User: My target is a TfoX N-terminal domain-containing protein, and my binder is a 68-residue minibinder.

Target: MAAPISSEDALERWDLLAAELGDPAISRSRMMGRPILTREGTMFACLNGDSVGFKLGAGTPEHDGALDVPGAELFDPSGKGRPFKDWVSIPLAEAEQWLPFAQCAVMHVAGSEAGSESEAESGSARGA

Starting binder: SKLSKKEKLSVLQKLKNGDMSPLFEFKYEDDLYEFFEEKGVLEELFSMNAKQVKKKVRKVAEEELASQ

Backbone model:
Amino acid sequence: MAAPISSEDALERWDLLAAELGDPAISRSRMMGRPILTREGTMFACLNGDSVGFKLGAGTPEHDGALDVPGAELFDPSGKGRPFKDWVSIPLAEAEQWLPFAQCAVMHVAGSEAGSESEAESGSARGA
Amino acid sequence: SKLSKKEKLSVLQKLKNGDMSPLFEFKYEDDLYEFFEEKGVLEELFSMNAKQVKKKVRKVAEEELASQ
Repeated sequence: MAAPISSEDALERWDLLAAELGDPAISRSRMMGRPILTREGTMFACLNGDSVGFKLGAGTPEHDGALDVPGAELFDPSGKGRPFKDWVSIPLAEAEQWLPFAQCAVMHVAGSEAGSESEAESGSARGA
Repeated sequence: SKLSKKEKLSVLQKLKNGDMSPLFEFKYEDDLYEFFEEKGVLEELFSMNAKQVKKKVRKVAEEELASQ
């Protein structure tokens, strides 16, 4: 299936989302014709038609919570039944949920960096 | 399904040569998405930064052209 065309309303709400996040480490870009947001080069949100996919991580409370949003489903931008397991798509009808879940996605990617400090101490005996 | 075989090969040649502009063109997005999905690298690409994407895309394009 061709990439869905984003409506004017979806594009407006997407632009608002990007502006309201307010994190100087966030940049706007595109991936194969789809608008995306990155934090320090790591993708965490993607506009696909009238929905936004958020990288929340399979098995996290945030991922579970996003799937409870009406109309939410695993992010499957081609629509061919091959969804990204770590990403949840939230439709324009629920665009008020976009900012909260975008913030969760930002924290998810930032938290992965913070979490490695504990693992390093655990494995270190300093050397290996 | 949108591009002829000749157009698809031309796009792959651009990618092999490091020209990533086809990734940003609506005209090519469906065929490239399907191509990388069929190669099983799509979610991996969405987890990469821009330098990693370029390197991976070049390698996949080169391998596809070599198999022609």

Where do they meet?

Model: The binder's helices cover target strands and loops, where hydrophobic M31, M32, M43, F84 and W87 lie among charged R30, K55, K80, R82 and D86. All structures and outcomes here are computed predictions, with nothing measured in a lab.

User: What does the first trial, E34N in helix 3, do?

Model: Computed binding stays about the same, so the starting design remains the parent, the best so far. Glutamate only grazes target M1, and asparagine grazes target M1 and K80, so there seems little to lose or gain.

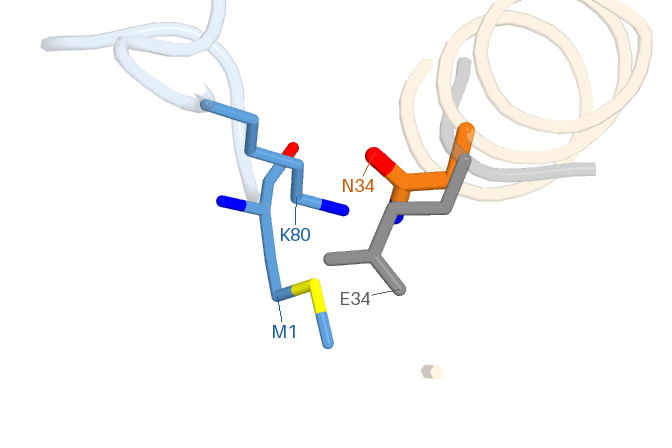
Binder change E34N near target M1 and K80, with the old side chain gray, the new one orange and target residues blue. The close-ups each come from a single predicted structure, whose polar contacts are dashed; only those that persist from model to model count as bonds in the text.

User: What about Y33Q with E43F?

Model: Computed binding goes down, and the pair is dropped. In the parent, Y33 rests against target R34, P77 and S78, while E43 in helix 4 touches target F84 and hydrogen-bonds to the K85 backbone. The variant cannot be placed reliably, and neither change can be blamed alone.

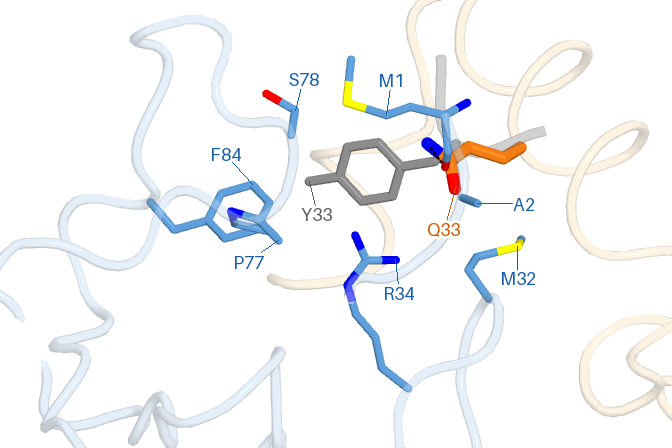
Binder change Y33Q with target M1, A2, M32, R34, P77, S78 and F84.

User: And S47N in helix 4?

Model: It raises computed binding and joins the parent. Serine hardly reaches target K55. Asparagine lies against it, hydrogen-bonds to it through the binder backbone, and also bonds to target D86 and W87. The longer amide, both donor and acceptor, probably suits this polar spot. Elsewhere, binder E37 trades a hydrogen bond to target S78 for a salt bridge with R82.

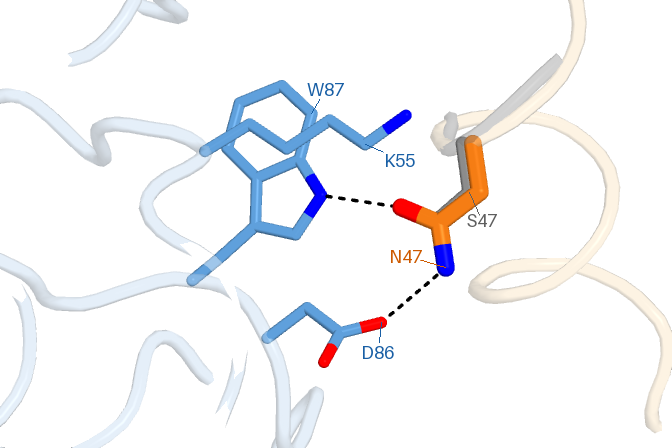
Binder change S47N with target K55, D86 and W87, the old binder overlaid on the new pose.

User: How does its neighbor respond to F46R?

Model: Computed binding falls sharply, so F46 stays. Its ring nestles among target M31, C46, F84 and W87. Arginine yields no dependable structure of the complex, plausibly because burying a charge among those hydrophobic groups is costly.

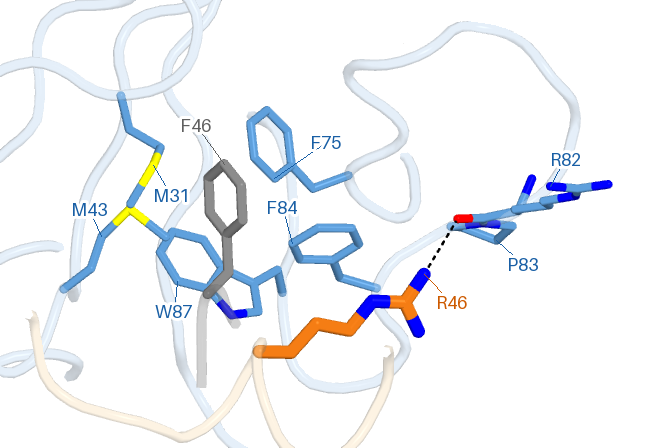
Binder change F46R with target M31, M43, F75, R82, P83, F84 and W87.

User: What does L45F do in the same helix?

Model: It leaves computed binding about level and is not kept. Leucine brushes target M31 and M43, whereas phenylalanine leans on target M32. Other contacts come and go, including a lost bond from binder N47 to target K55, so the effects may cancel.

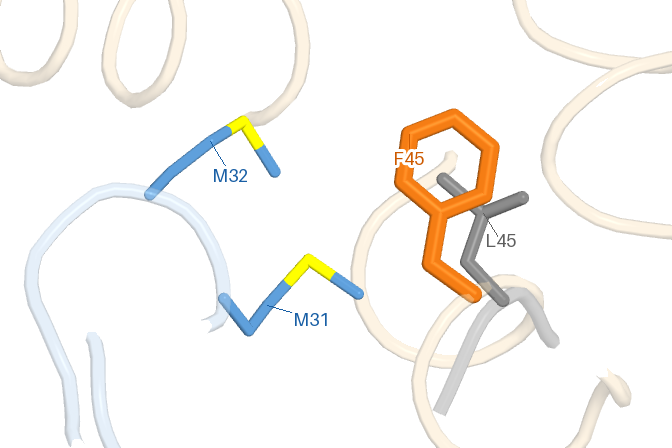
Binder change L45F with target M31 and M32.

User: And E29A in helix 3?

Model: Computed binding goes up, so the parent now carries A29 and N47. Alanine keeps contact with target M32 but gives up glutamate's salt bridge to target R30 and hydrogen bond to the G33 backbone. Meanwhile, binder L23 gains contact with target M31 and a backbone-to-backbone hydrogen bond with M32. The smaller side chain may let this region settle more snugly.

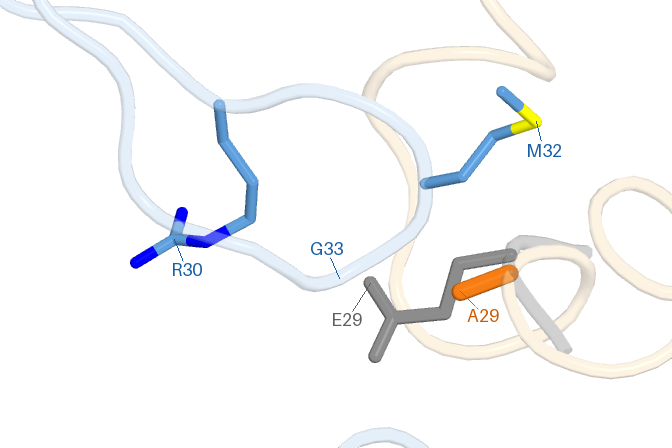
Binder change E29A with target R30, M32 and G33.

User: What happens with E37D, further along that helix?

Model: Computed binding hardly moves, and the parent stands. Glutamate touches target S78 and forms salt bridges with K80 and R82; the shorter aspartate keeps only the R82 bridge. Gains elsewhere, such as binder D30 bonding to the target A3 backbone, may compensate.

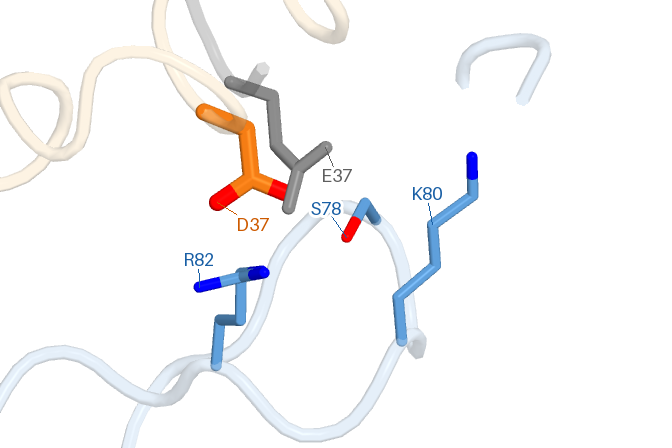
Binder change E37D with target S78, K80 and R82.

User: How about L23W with F46L?

Model: A large drop in computed binding rules out this pair. L23, in helix 2, lies against target M31 and M32, and F46 against target C46, F84 and W87. Tryptophan might crowd the first patch, or leucine underfill the second, but the variant's placement is too uncertain to tell.

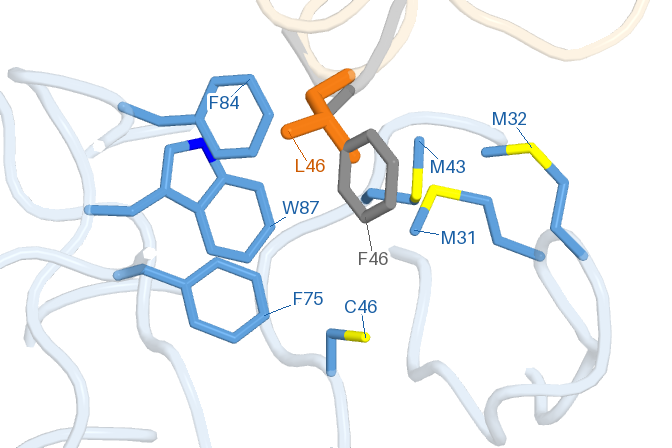
Binder change F46L with target M31, M32, M43, C46, F75, F84 and W87.

User: And F24Q with E43F?

Model: Computed binding goes far down, and neither is kept. Q24 meets target R30, which F24 only skims. F43 still touches target F84 but cannot make glutamate's hydrogen bonds to the target backbone at K85 and D86. Binder L23 and F26 also lose their packing. Both trials containing E43F fare worse, which casts suspicion on it without isolating it.

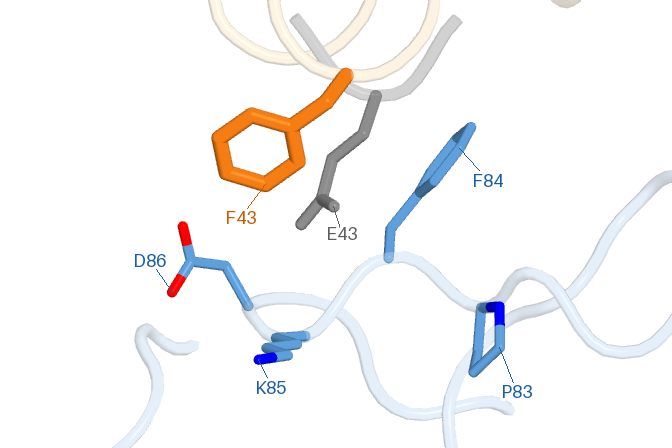
Binder change E43F with target P83, F84, K85 and D86.

User: What does L32Y in helix 3 do?

Model: It lowers computed binding steeply, so L32 remains. Leucine sits against target M32, while tyrosine scarcely touches it. Binder L23 loses its packing on target M31 and M32, and binder F26 leaves target R30. The bulkier, more polar ring probably disturbs the fit around that methionine.

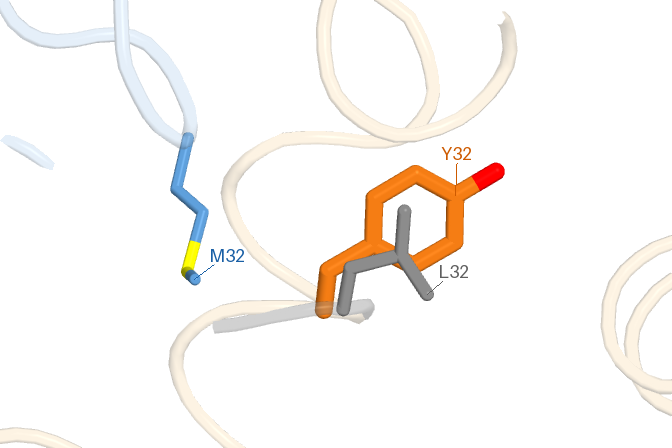
Binder change L32Y with target M32.

User: What about L23V with F26W?

Model: Computed binding declines, and the parent is unchanged. V23 keeps the backbone hydrogen bond with target M32 but loses leucine's packing on M31 and M32. W26 meets target R30 as phenylalanine does. Valine's shorter reach is a plausible cause, though tryptophan may contribute, and binder E37 also loses its bridge to target R82.

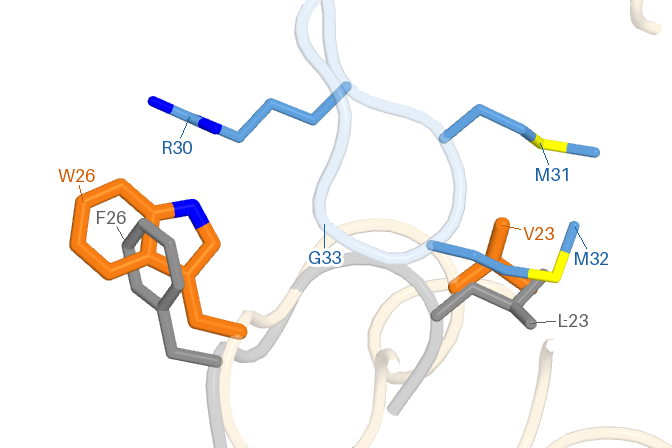
Binder changes L23V and F26W with target R30, M31, M32 and G33.

User: And L45P?

Model: Computed binding plunges, so leucine stays. L45 makes only glancing contact with target M43, yet the variant has no trustworthy bound arrangement. Since phenylalanine is tolerated here, the likely problem is the backbone: proline lacks the amide hydrogen that would help hold helix 4 together.

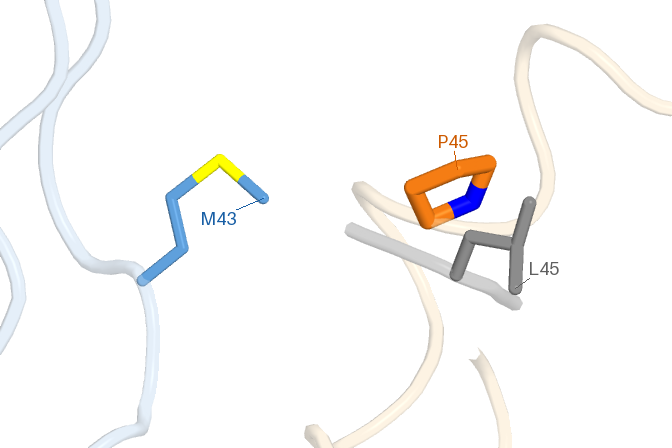
Binder change L45P with target M43.

User: How do F46V and N49T fare together?

Model: They send computed binding far down and are discarded. V46 still touches target F84 and W87, exchanging C46 for M43, but offers less surface than a ring. In a binder loop, N49 rests on target T42, whereas threonine only brushes G41 and T42. Binder L23 and L32 also lose their packing on target M32. Either change could be responsible.

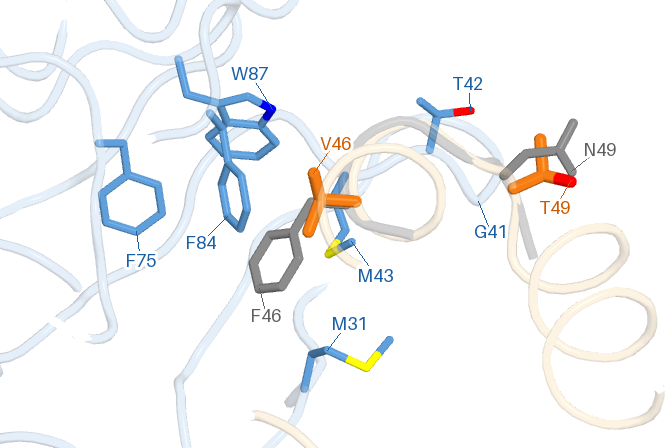
Binder changes F46V and N49T with target M31, G41, T42, M43, F75, F84 and W87.

User: What about F26Y with Y33F?

Model: Computed binding rises, and both enter the parent. Y26 keeps a ring against target R30. F33 loses tyrosine's hydrogen bond to the target S78 backbone, retains contact with M32, R34, P77 and S78, and adds M1. Binder D30 and E34 now bond to the target M1 backbone, and the binder F24 backbone bonds to target R30. Engaging the target's N-terminus may help, but the credit belongs to the pair.

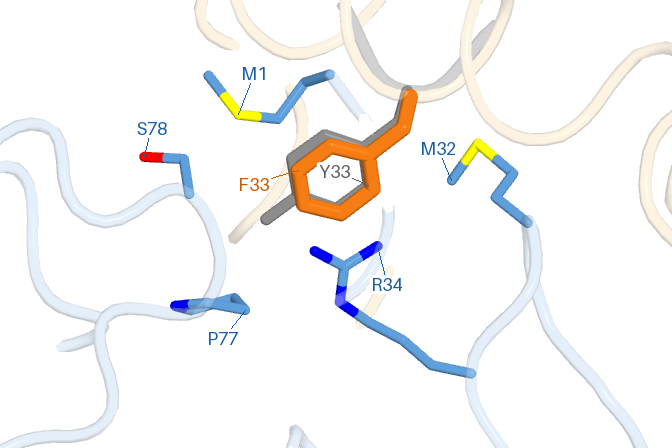
Binder change Y33F with target M1, M32, R34, P77 and S78.

User: What does E37D do on this parent?

Model: Computed binding is again essentially unchanged, so E37 stays. Aspartate loses glutamate's packing on target S78 and K80 but keeps the salt bridges to K80 and R82, suggesting that either acid can serve.

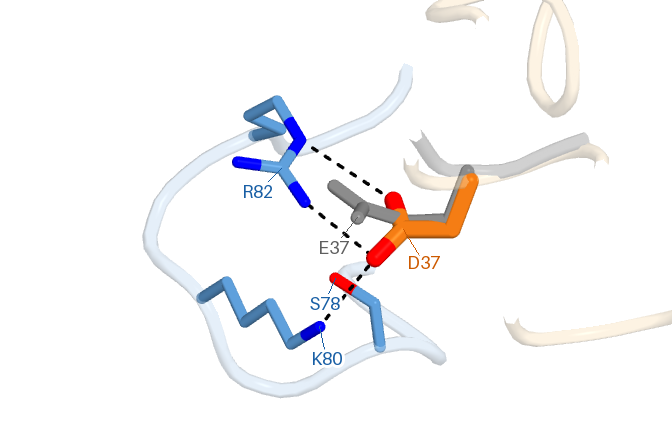
Binder change E37D with target S78, K80 and R82.

User: And Y26E together with E37D?

Model: Computed binding holds steady, and the pair is not adopted. E26 replaces ring packing on target R30 with a salt bridge, apparently a fair exchange, since arginine can partner rings or acids. D37, like E37, pairs with target K80 and R82.

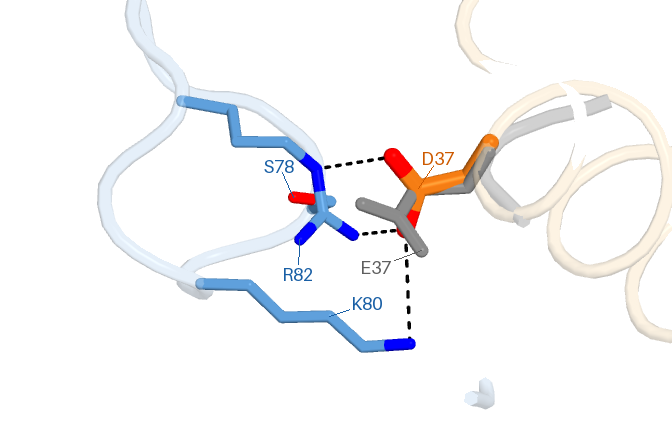
Binder change E37D, made alongside Y26E, with target S78, K80 and R82.

User: Which design ranks best overall?

Model: The one carrying F26Y, E29A, Y33F and S47N. Its computed binding is far above the start's, and its interface is confidently predicted.

Final binder: SKLSKKEKLSVLQKLKNGDMSPLFEYKYADDLFEFFEEKGVLEELFNMNAKQVKKKVRKVAEEELASQ

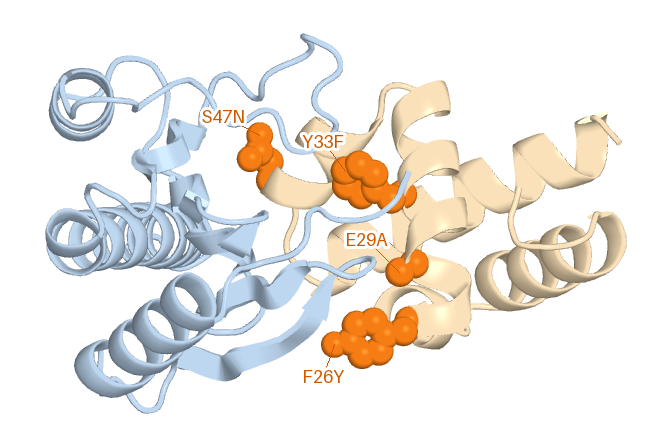
The final complex, target pale blue and binder pale orange, with side chains that differ from the start as orange spheres.

User: What does this target want from a binder?

Model: The predictions favor closely fitted hydrophobic contacts. Around target M31 and M32, that means leucine at binder positions 23 and 32, a small alanine at 29, and a ring at 33, best seen as F33 paired with Y26. Against target F84 and W87, it means binder F46.

Among the binder's polar contacts, they favor N47 for target K55, D86 and W87, and probably E43 for the target backbone at K85. Either acid suits position 37, facing target K80 and R82, while 26 appears to accept tyrosine or glutamate against target R30.

They argue against arginine at binder position 46, tyrosine at 32 and proline at 45. Shrinking F46, resizing L23, putting glutamine at 24 or 33, and E43F also look risky, though each appears only alongside another change.